The target is a beta-lactamase hydrolase domain-containing protein from Lysobacter, of which the sequence shown may be one domain.

Target sequence: MATSIGLAHPVAGDANPADGKTEAATKATPLMNPRPGVYTAGQPVSTEWKSLRKRGITTVVNLRPMKEMGGRDEAKEVRAEGMTYIEVPIFTMQDINDVNAKKLKAALNAANGTPVLVHCASGNRVGGLMALMAAQEENMPAAQALALGKAAGMQSSEARVRELLHLPAAAPMPPAPPTPPAPPAKKD

Starting binder sequence: PLLPPFRGQSRAQLRAWRRWLRYFRRDFNRTQRALLRAFRPGSPEYRAARRALRSWYRQRLRAALRRA

Predicted complex (target, then binder):
């Protein structure tokens, strides 16, 4: 029986913008779908809204504060495609909190079962806030809520979520070794 | 499981790589088990969660390889 290809999908979570200059052939931030009807992502480009609407998305929740948007009027872009636009600004890890988890839950409920996109710059804040929302507003067990947050894009926000859910700090993963990448095609 | 081929690597680099892969695989397996217990196998929720989690860990592996 055929097995799944590969294990990991890169998320731009190291907060280093040095790689941005090679965009000519690079795809946009991937669209994650950690639960039916809920999509998560980093920042969509303005030309993607039509295809997102074709996926059935009716509501866009932006976690980026307005000052982070650099004058881009995303609300106008989204509404021009007939979608609802909601802001739940997360500026620092302190904004991953009970109040904003409730706001995210309310935004998902307001979609009335139609699909929602929740996005930030990289997906990290989305993953963190979704984990907290699932634990506190949906009573998901903490370990499962944390795993959902990872599936939604959580990286550095994990520490904040673990603190709020009273989980032990993650054991530090050792730094990636300085190895040349040379993955062969799958064998056997 | 397969390890990437190492050419020109010292014993210390190989030990660091194996240690890193062990932690990475343990974290993935633990996270996958926790997440998928929330959903009935074969359900749309199960399938979506599994696919998204695999994508996230694939992205992390690729990022680690680029940084190295």

All structures and changes in binding described here are the predictions of a computational model, and none was observed experimentally.

## Trial 1

L53Q and R58Y, made together in the starting design, came out behind in the prediction. Both positions lay in the binder's second helix, where L53 had rested against target K150 and A151, and R58 had touched target A8 and H9 and hydrogen-bonded to the A8 backbone. The variant could not be placed reliably on the target, so its contacts were unknown. A polar glutamine may have been a poor match for the small nonpolar surface at A151.

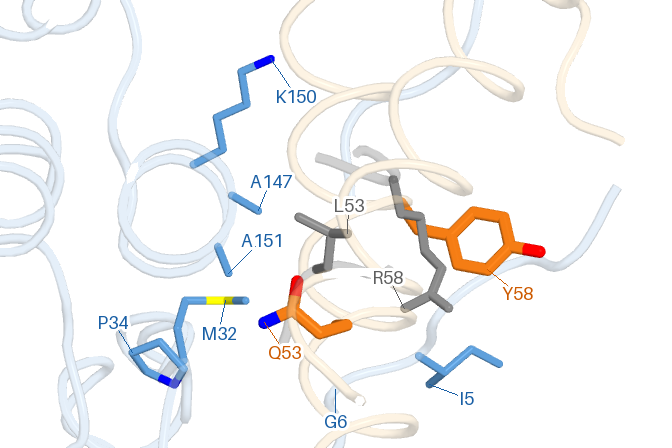
Binder changes L53Q and R58Y with target residues including K150 and A151, showing the old side chains in gray, the new ones in orange and the target in blue. Here and below, any dashes link polar atoms that lie close in one sampled model; a bond that most other predictions lack is treated as absent in the text.

## Trial 2

With A52I and W56F, computed binding went down. Binder A52 had fitted between target P34 and A151. One turn along the helix, W56 had covered target K150, G153, M154 and Q155, with a hydrogen bond to the M154 backbone. The model found no dependable arrangement for the variant. The branched isoleucine may have been too bulky for the space alanine occupied, although the two changes could not be separated.

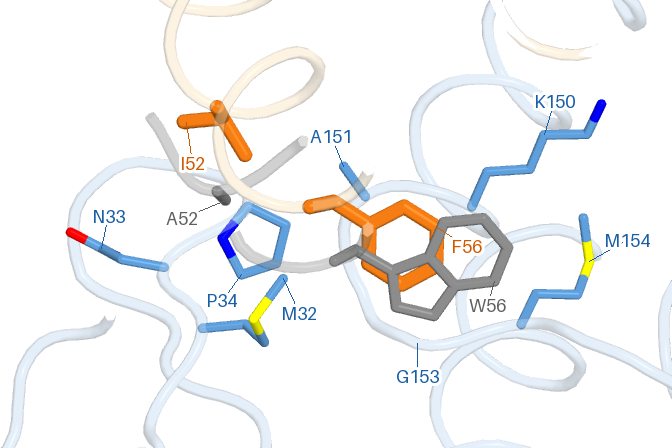
Binder changes A52I and W56F with target P34, K150, A151 and M154.

## Trial 3

The design carrying A34F and L61R was a poorer predicted binder than the running best. Binder A34, in the first helix, had touched target A143, whereas L61 had made no consistent contact with the target. The variant's position was uncertain. Alanine facing alanine lets two helices approach closely, and a phenyl ring could have held them apart.

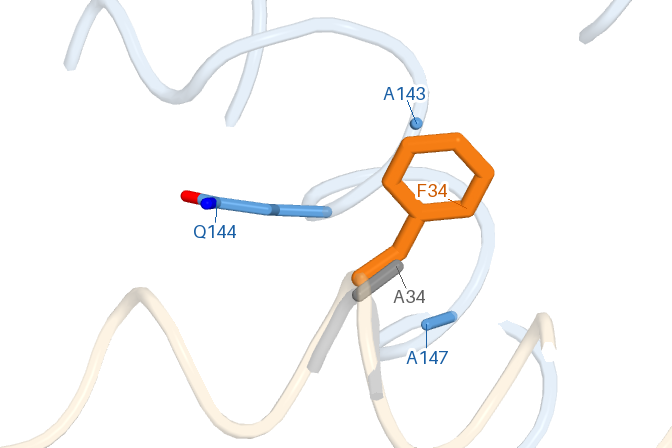
Binder change A34F with target A143, Q144 and A147, the variant overlaid on the earlier pose.

## Trial 4

W20Y with D27Q came out far behind in the prediction. In the first helix, binder W20 had lain along M173, P174, A176 and P177 of the target's proline-rich tail and hydrogen-bonded to the P174 backbone. D27 had formed a salt bridge with target K150. No trustworthy complex emerged for the variant. Tyrosine kept an aromatic ring, but neutral glutamine could not replace the charge pairing, which may have contributed to the loss.

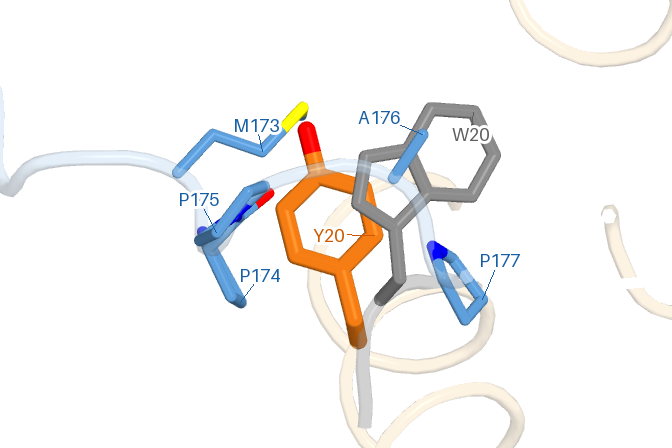
Binder change W20Y with target M173 to P177, the variant overlaid on the earlier pose.

## Trial 5

Computed binding fell sharply with T31W and Q59L. Binder T31 had sat against A147 on a target helix, and Q59, in the second helix, had touched target P10. The new contacts could not be established. Tryptophan is much larger than threonine and may not have fitted between the helices, though a cost from the leucine could not be excluded.

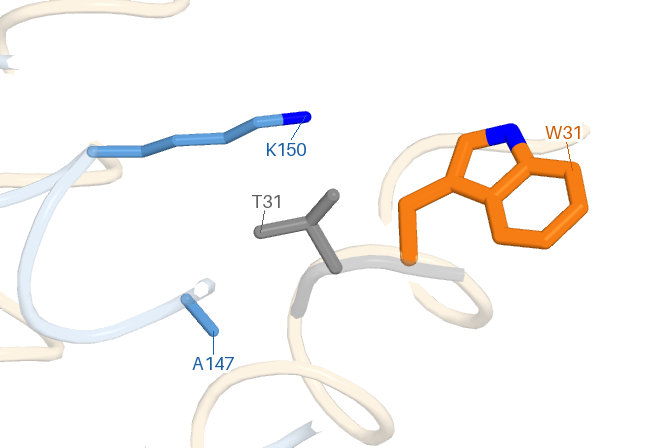
Binder change T31W with target A147 and K150, the variant overlaid on the earlier pose.

## Trial 6

L53R and W56F gave a much poorer predicted binder. The original residues had both contacted target K150, with L53 also reaching A151 and W56 extending over G153 to Q155. The model did not settle on a binding geometry. Phenylalanine preserved the aromatic character of position 56, whereas arginine replaced a nonpolar side chain with a positive one that K150 could have repelled.

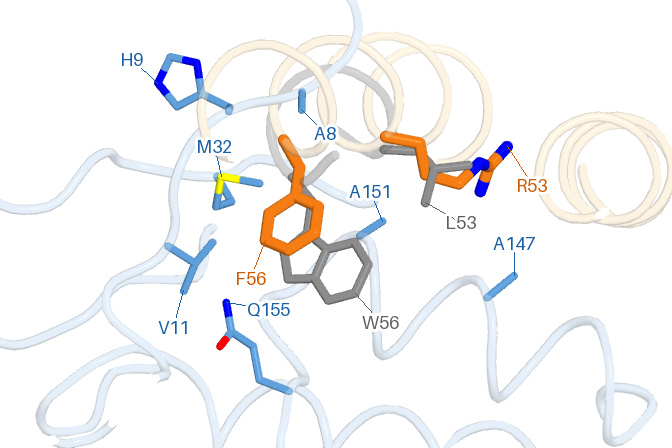
Binder changes L53R and W56F with target residues including A147, A151 and Q155, the variant overlaid on the earlier pose.

## Trial 7

The pairing of L2E with L53H lowered computed binding. Binder L2, in the N-terminal loop, had no persistent contact with the target, so L53H was the change that fell at the interface, beside target K150 and A151. The variant's placement was again unreliable. Like glutamine and arginine, histidine is more polar than leucine, which suggested a preference for a nonpolar side chain here without isolating it.

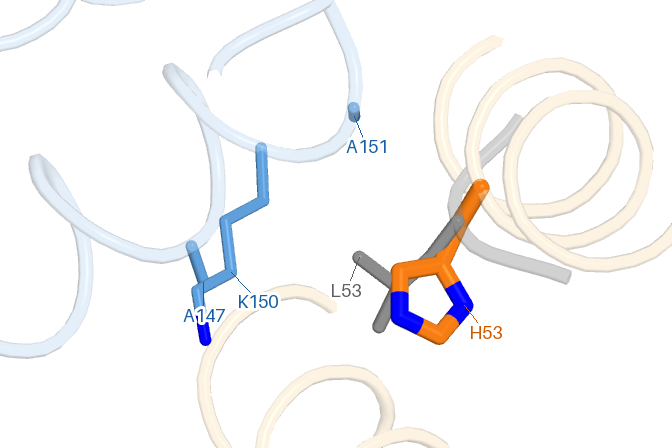
Binder change L53H with target A147, K150 and A151.

## Trial 8

L53E combined with W56P came out behind the running best in the prediction. These changes removed the leucine next to target A151 and the ring that had spanned target K150 and G153 to Q155. Glutamate could in principle have paired with K150, but there was no credible structure in which to check. Proline lacks a backbone amide hydrogen and may also have distorted the binder's second helix.

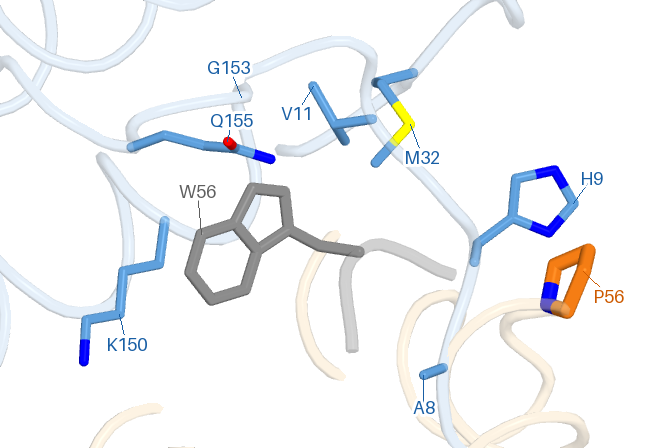
Binder change W56P with target residues including K150, G153 and Q155, the variant overlaid on the earlier pose.

## Trial 9

After L35R and W56K, computed binding dropped steeply. Binder L35, in the first helix, had made hydrophobic contact with target A147 and L148, and W56 had lain against target K150 and M154. Where the variant would sit remained unresolved. The pair traded nonpolar surface for positive charge near K150, in a binder already rich in arginine, so both lost packing and repulsion were plausible causes.

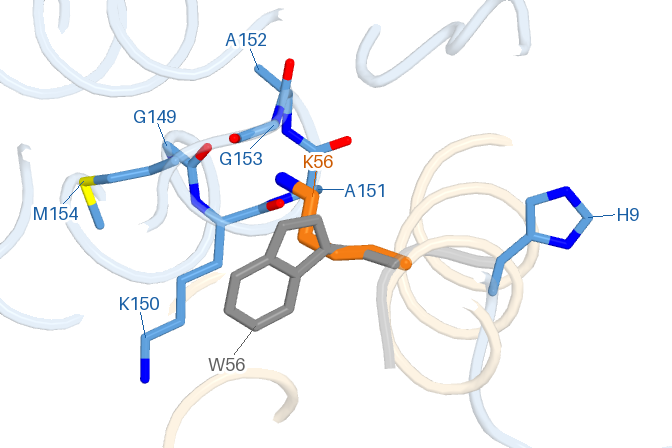
Binder change W56K with target residues including K150, G153 and M154, the variant overlaid on the earlier pose.

## Trial 10

T31A and L35R left the design far behind in the prediction. These binder positions, a helical turn apart, had both contacted target A147, and L35 had also met L148. The variant had no well-defined pose. Alanine offered less surface than threonine, and arginine again brought a charge to a nonpolar patch. The recurrence of a large loss with L35R pointed toward that change, although it was not tested alone.

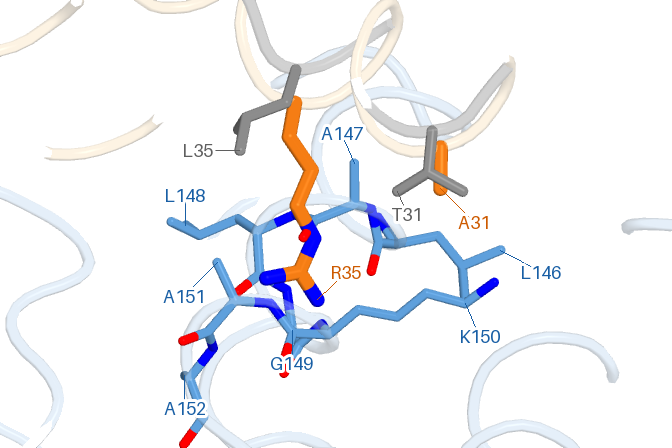
Binder changes T31A and L35R with target residues including A147 and L148, the variant overlaid on the earlier pose.

## Trial 11

A much poorer predicted binder resulted from L53N and W56P. Binder L53 and W56 had together covered target K150, A151 and G153 to Q155, and their replacements could not be located with confidence. A short polar asparagine and a helix-disrupting proline probably could not cover the same surface.

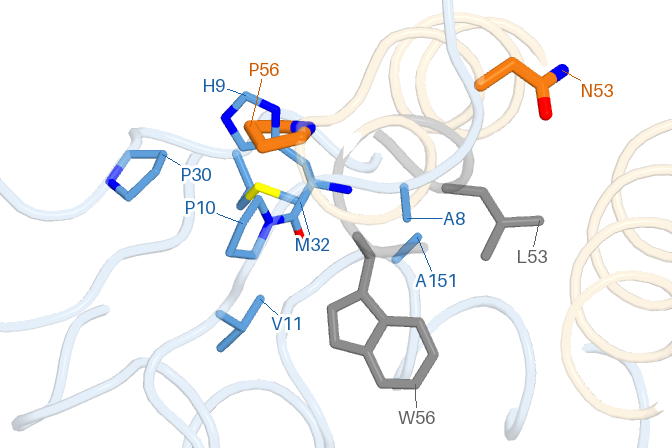
Binder changes L53N and W56P with target residues including M32 and A151, the variant overlaid on the earlier pose.

## Trial 12

D27W with A48M reduced computed binding by a large margin. Binder D27 had been paired with target K150, and A48, in the second helix, had touched R35 in a target loop. The modelled complex was too uncertain to interpret. Tryptophan removed the negative charge facing K150 and both changes added bulk, so a lost salt bridge, crowding or both may have been responsible.

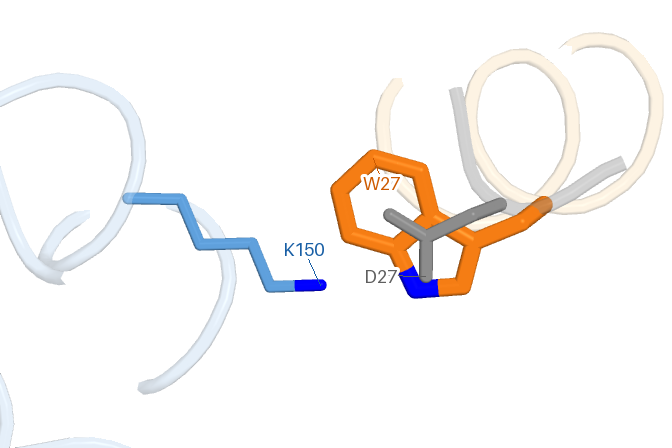
Binder change D27W with target K150, the variant overlaid on the earlier pose.

## Trial 13

In the prediction, Y23M and R58K came out far behind. Binder Y23 had rested on P174 in the target's tail, and R58 had engaged target A8 and H9. No reliable pose was obtained. Methionine lacks the flat ring that suits a proline, and lysine keeps arginine's charge with fewer hydrogen-bond donors, but the old contacts did not clearly explain so large a loss.

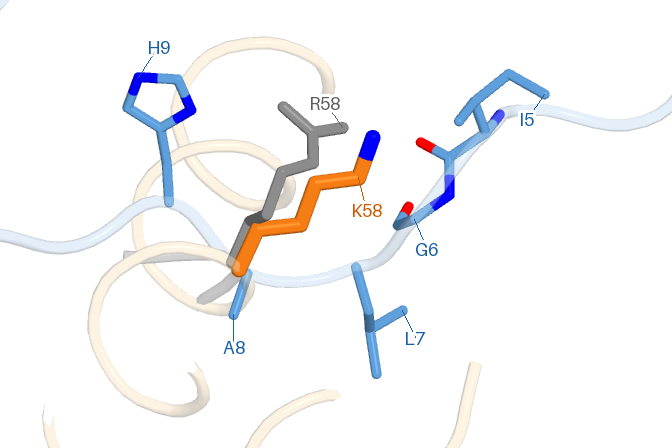
Binder change R58K with target I5 to H9, the variant overlaid on the earlier pose.

## Trial 14

D27Q and Y57M made the design a far poorer predicted binder. Binder Y57, in the second helix, had only grazed target H9 and K150, while D27 had supplied the salt bridge to K150. The variant's contacts could not be assigned. Every variant that neutralized position 27 had now lost heavily, which suggested that an acidic partner for K150 mattered, although each carried a second change.

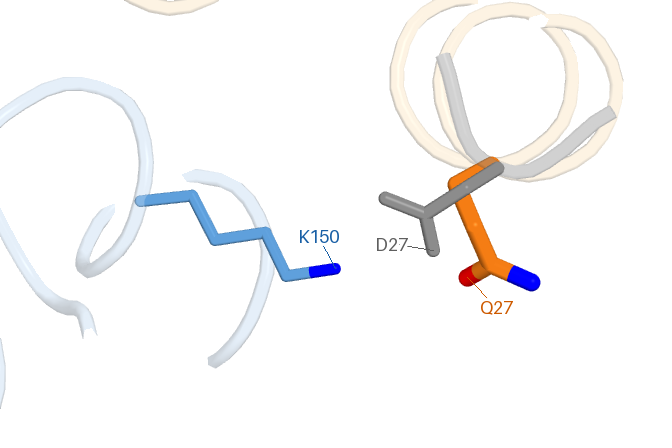
Binder change D27Q with target K150, the variant overlaid on the earlier pose.

## Trial 15

W20F and L61F left computed binding about the same, and the starting design remained the running best. Binder F20 kept contact with target A176 and P177 but lost M173, P174 and the backbone hydrogen bond. Position 61 still made no steady contact. The pose shifted, separating binder L35 from target L148 and binder Q59 from target P10. A smaller ring seemed tolerable at position 20, which made D27Q the likelier cause of the loss in trial 4.

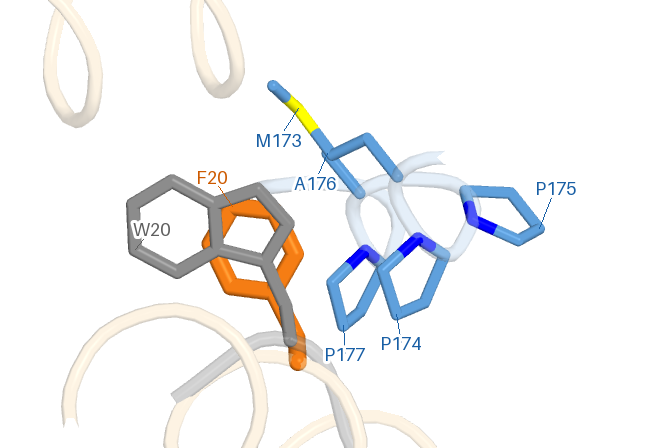
Binder change W20F with target M173 to P177.

## Trial 16

With Q13Y and W56F, computed binding went up greatly, and the variant became the running best. Binder Q13, in the first helix, had only brushed target P178, whereas Y13 lay against P177 and P180. Aromatic rings stack well on prolines, which may explain the gain. F56 kept the tryptophan's contacts with target K150, G153, M154 and Q155 but lacked its hydrogen bond.

As the pose shifted, binder W17 reached target A176, and Y23 met P172 and hydrogen-bonded to the A171 backbone. Binder P5, W20 and Q59 lost contact with target A182, P177 and P10, respectively. Neither change was isolated, but the result suggested that the partners of W56F accounted for the losses in trials 2 and 6.

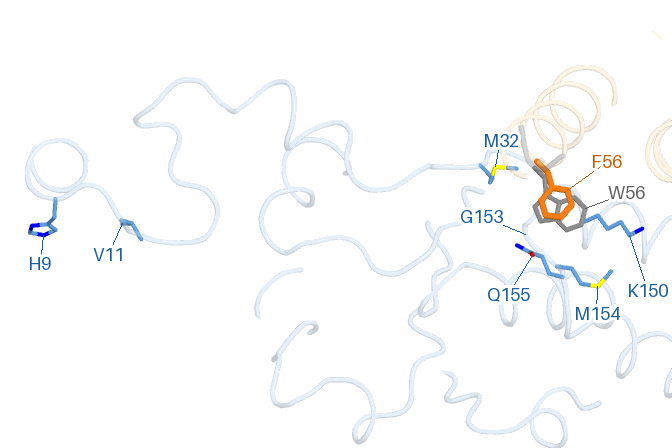
Binder change W56F with target residues including K150, G153, M154 and Q155.

## Trial 17

T31D and F39Y, added to the design carrying Q13Y and W56F, came out ahead in the prediction and were carried forward. Binder D31 retained the threonine's contacts with target A147 and K150 and added a salt bridge to K150. In the loop between the binder's helices, F39 had made only glancing contact with target M140, whereas Y39 rested on target P36.

The pose moved again along the target's tail. Binder Y13 and A16 gained P175 and W17 gained P174, while they gave up P180, P177 and A176, respectively. The charge pair, the new ring-on-proline contact and this rearrangement could each have helped.

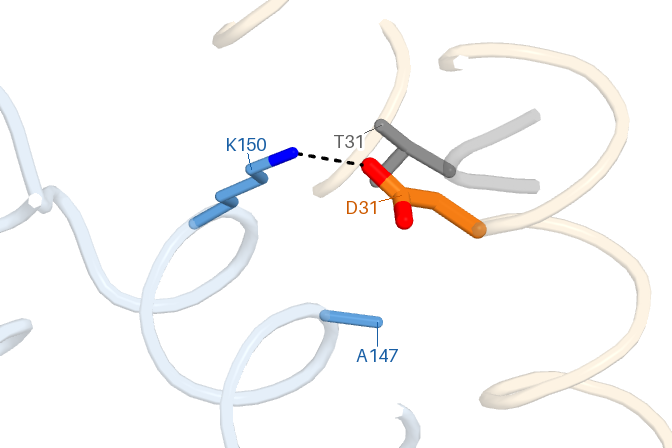
Binder change T31D with target A147 and K150.

## Trial 18

L35G and A52L, made in the new running best, sent computed binding far down. Binder L35 had covered target A147 and L148, but G35 only skimmed P141, A143 and Q144. A52 had nestled among target M32, P34 and A151, whereas L52 contacted L148 instead.

In the shifted pose, binder W20 hydrogen-bonded to the target P172 backbone, F56 reached target E158, and R30 moved away from the like-charged target R162. Binder Y23 lost target A171, and A34 lost Q144. Glycine probably left the hydrophobic patch poorly covered, and leucine, like isoleucine earlier, may have been too large for the site of A52.

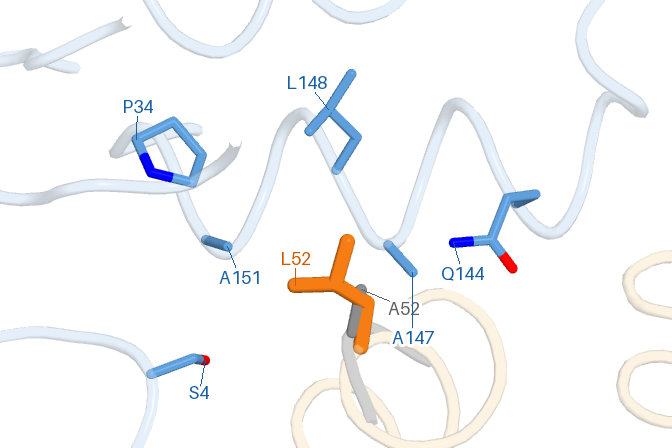
Binder change A52L with target residues including P34, L148 and A151, the old binder overlaid on the new pose.

## The best design and the target's preferences

The best design was that of trial 17, carrying Q13Y, T31D, F39Y and W56F. It was a far better predicted binder than the starting design, and its interface was modelled with confidence.

Final binder sequence: PLLPPFRGQSRAYLRAWRRWLRYFRRDFNRDQRALLRAYRPGSPEYRAARRALRSFYRQRLRAALRRA

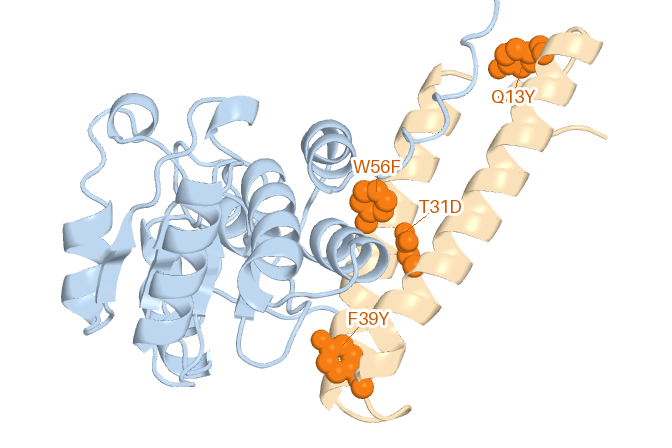
The final complex, with the target in pale blue, the binder in pale orange and the side chains that differ from the start as orange spheres.

Because changes were made in pairs, preferences at single positions remained inferences. The predictions favored aromatic side chains against the target's proline-rich segments. Binder Y13, W17, W20 and Y23 lined the tail from A171 to P177, and Y39 met the loop at P36. Over target K150 and M154, they favored a ring at binder position 56, where phenylalanine sufficed without a hydrogen bond.

Against target A147, L148 and A151, the predictions favored leucine at binder positions 35 and 53, with small residues at the close approaches of positions 34, 48 and 52. They also favored acidic residues near target K150. Binder D31 formed the final salt bridge there, and although D27 no longer did, replacing it in the starting design had always accompanied a large predicted loss. Further polar contacts joined binder Y57 to target K150, Q59 to Q155, R60 to E158 and R67 to the P174 backbone. Binder R30 and R60 remained near the like-charged K150, and R30 also near R162, but neither was varied.

The predictions favored avoiding bulky residues at binder positions 31, 34, 48 and 52, polar or charged residues at 53, arginine or glycine at 35, proline or lysine at 56, and the removal of negative charge near target K150.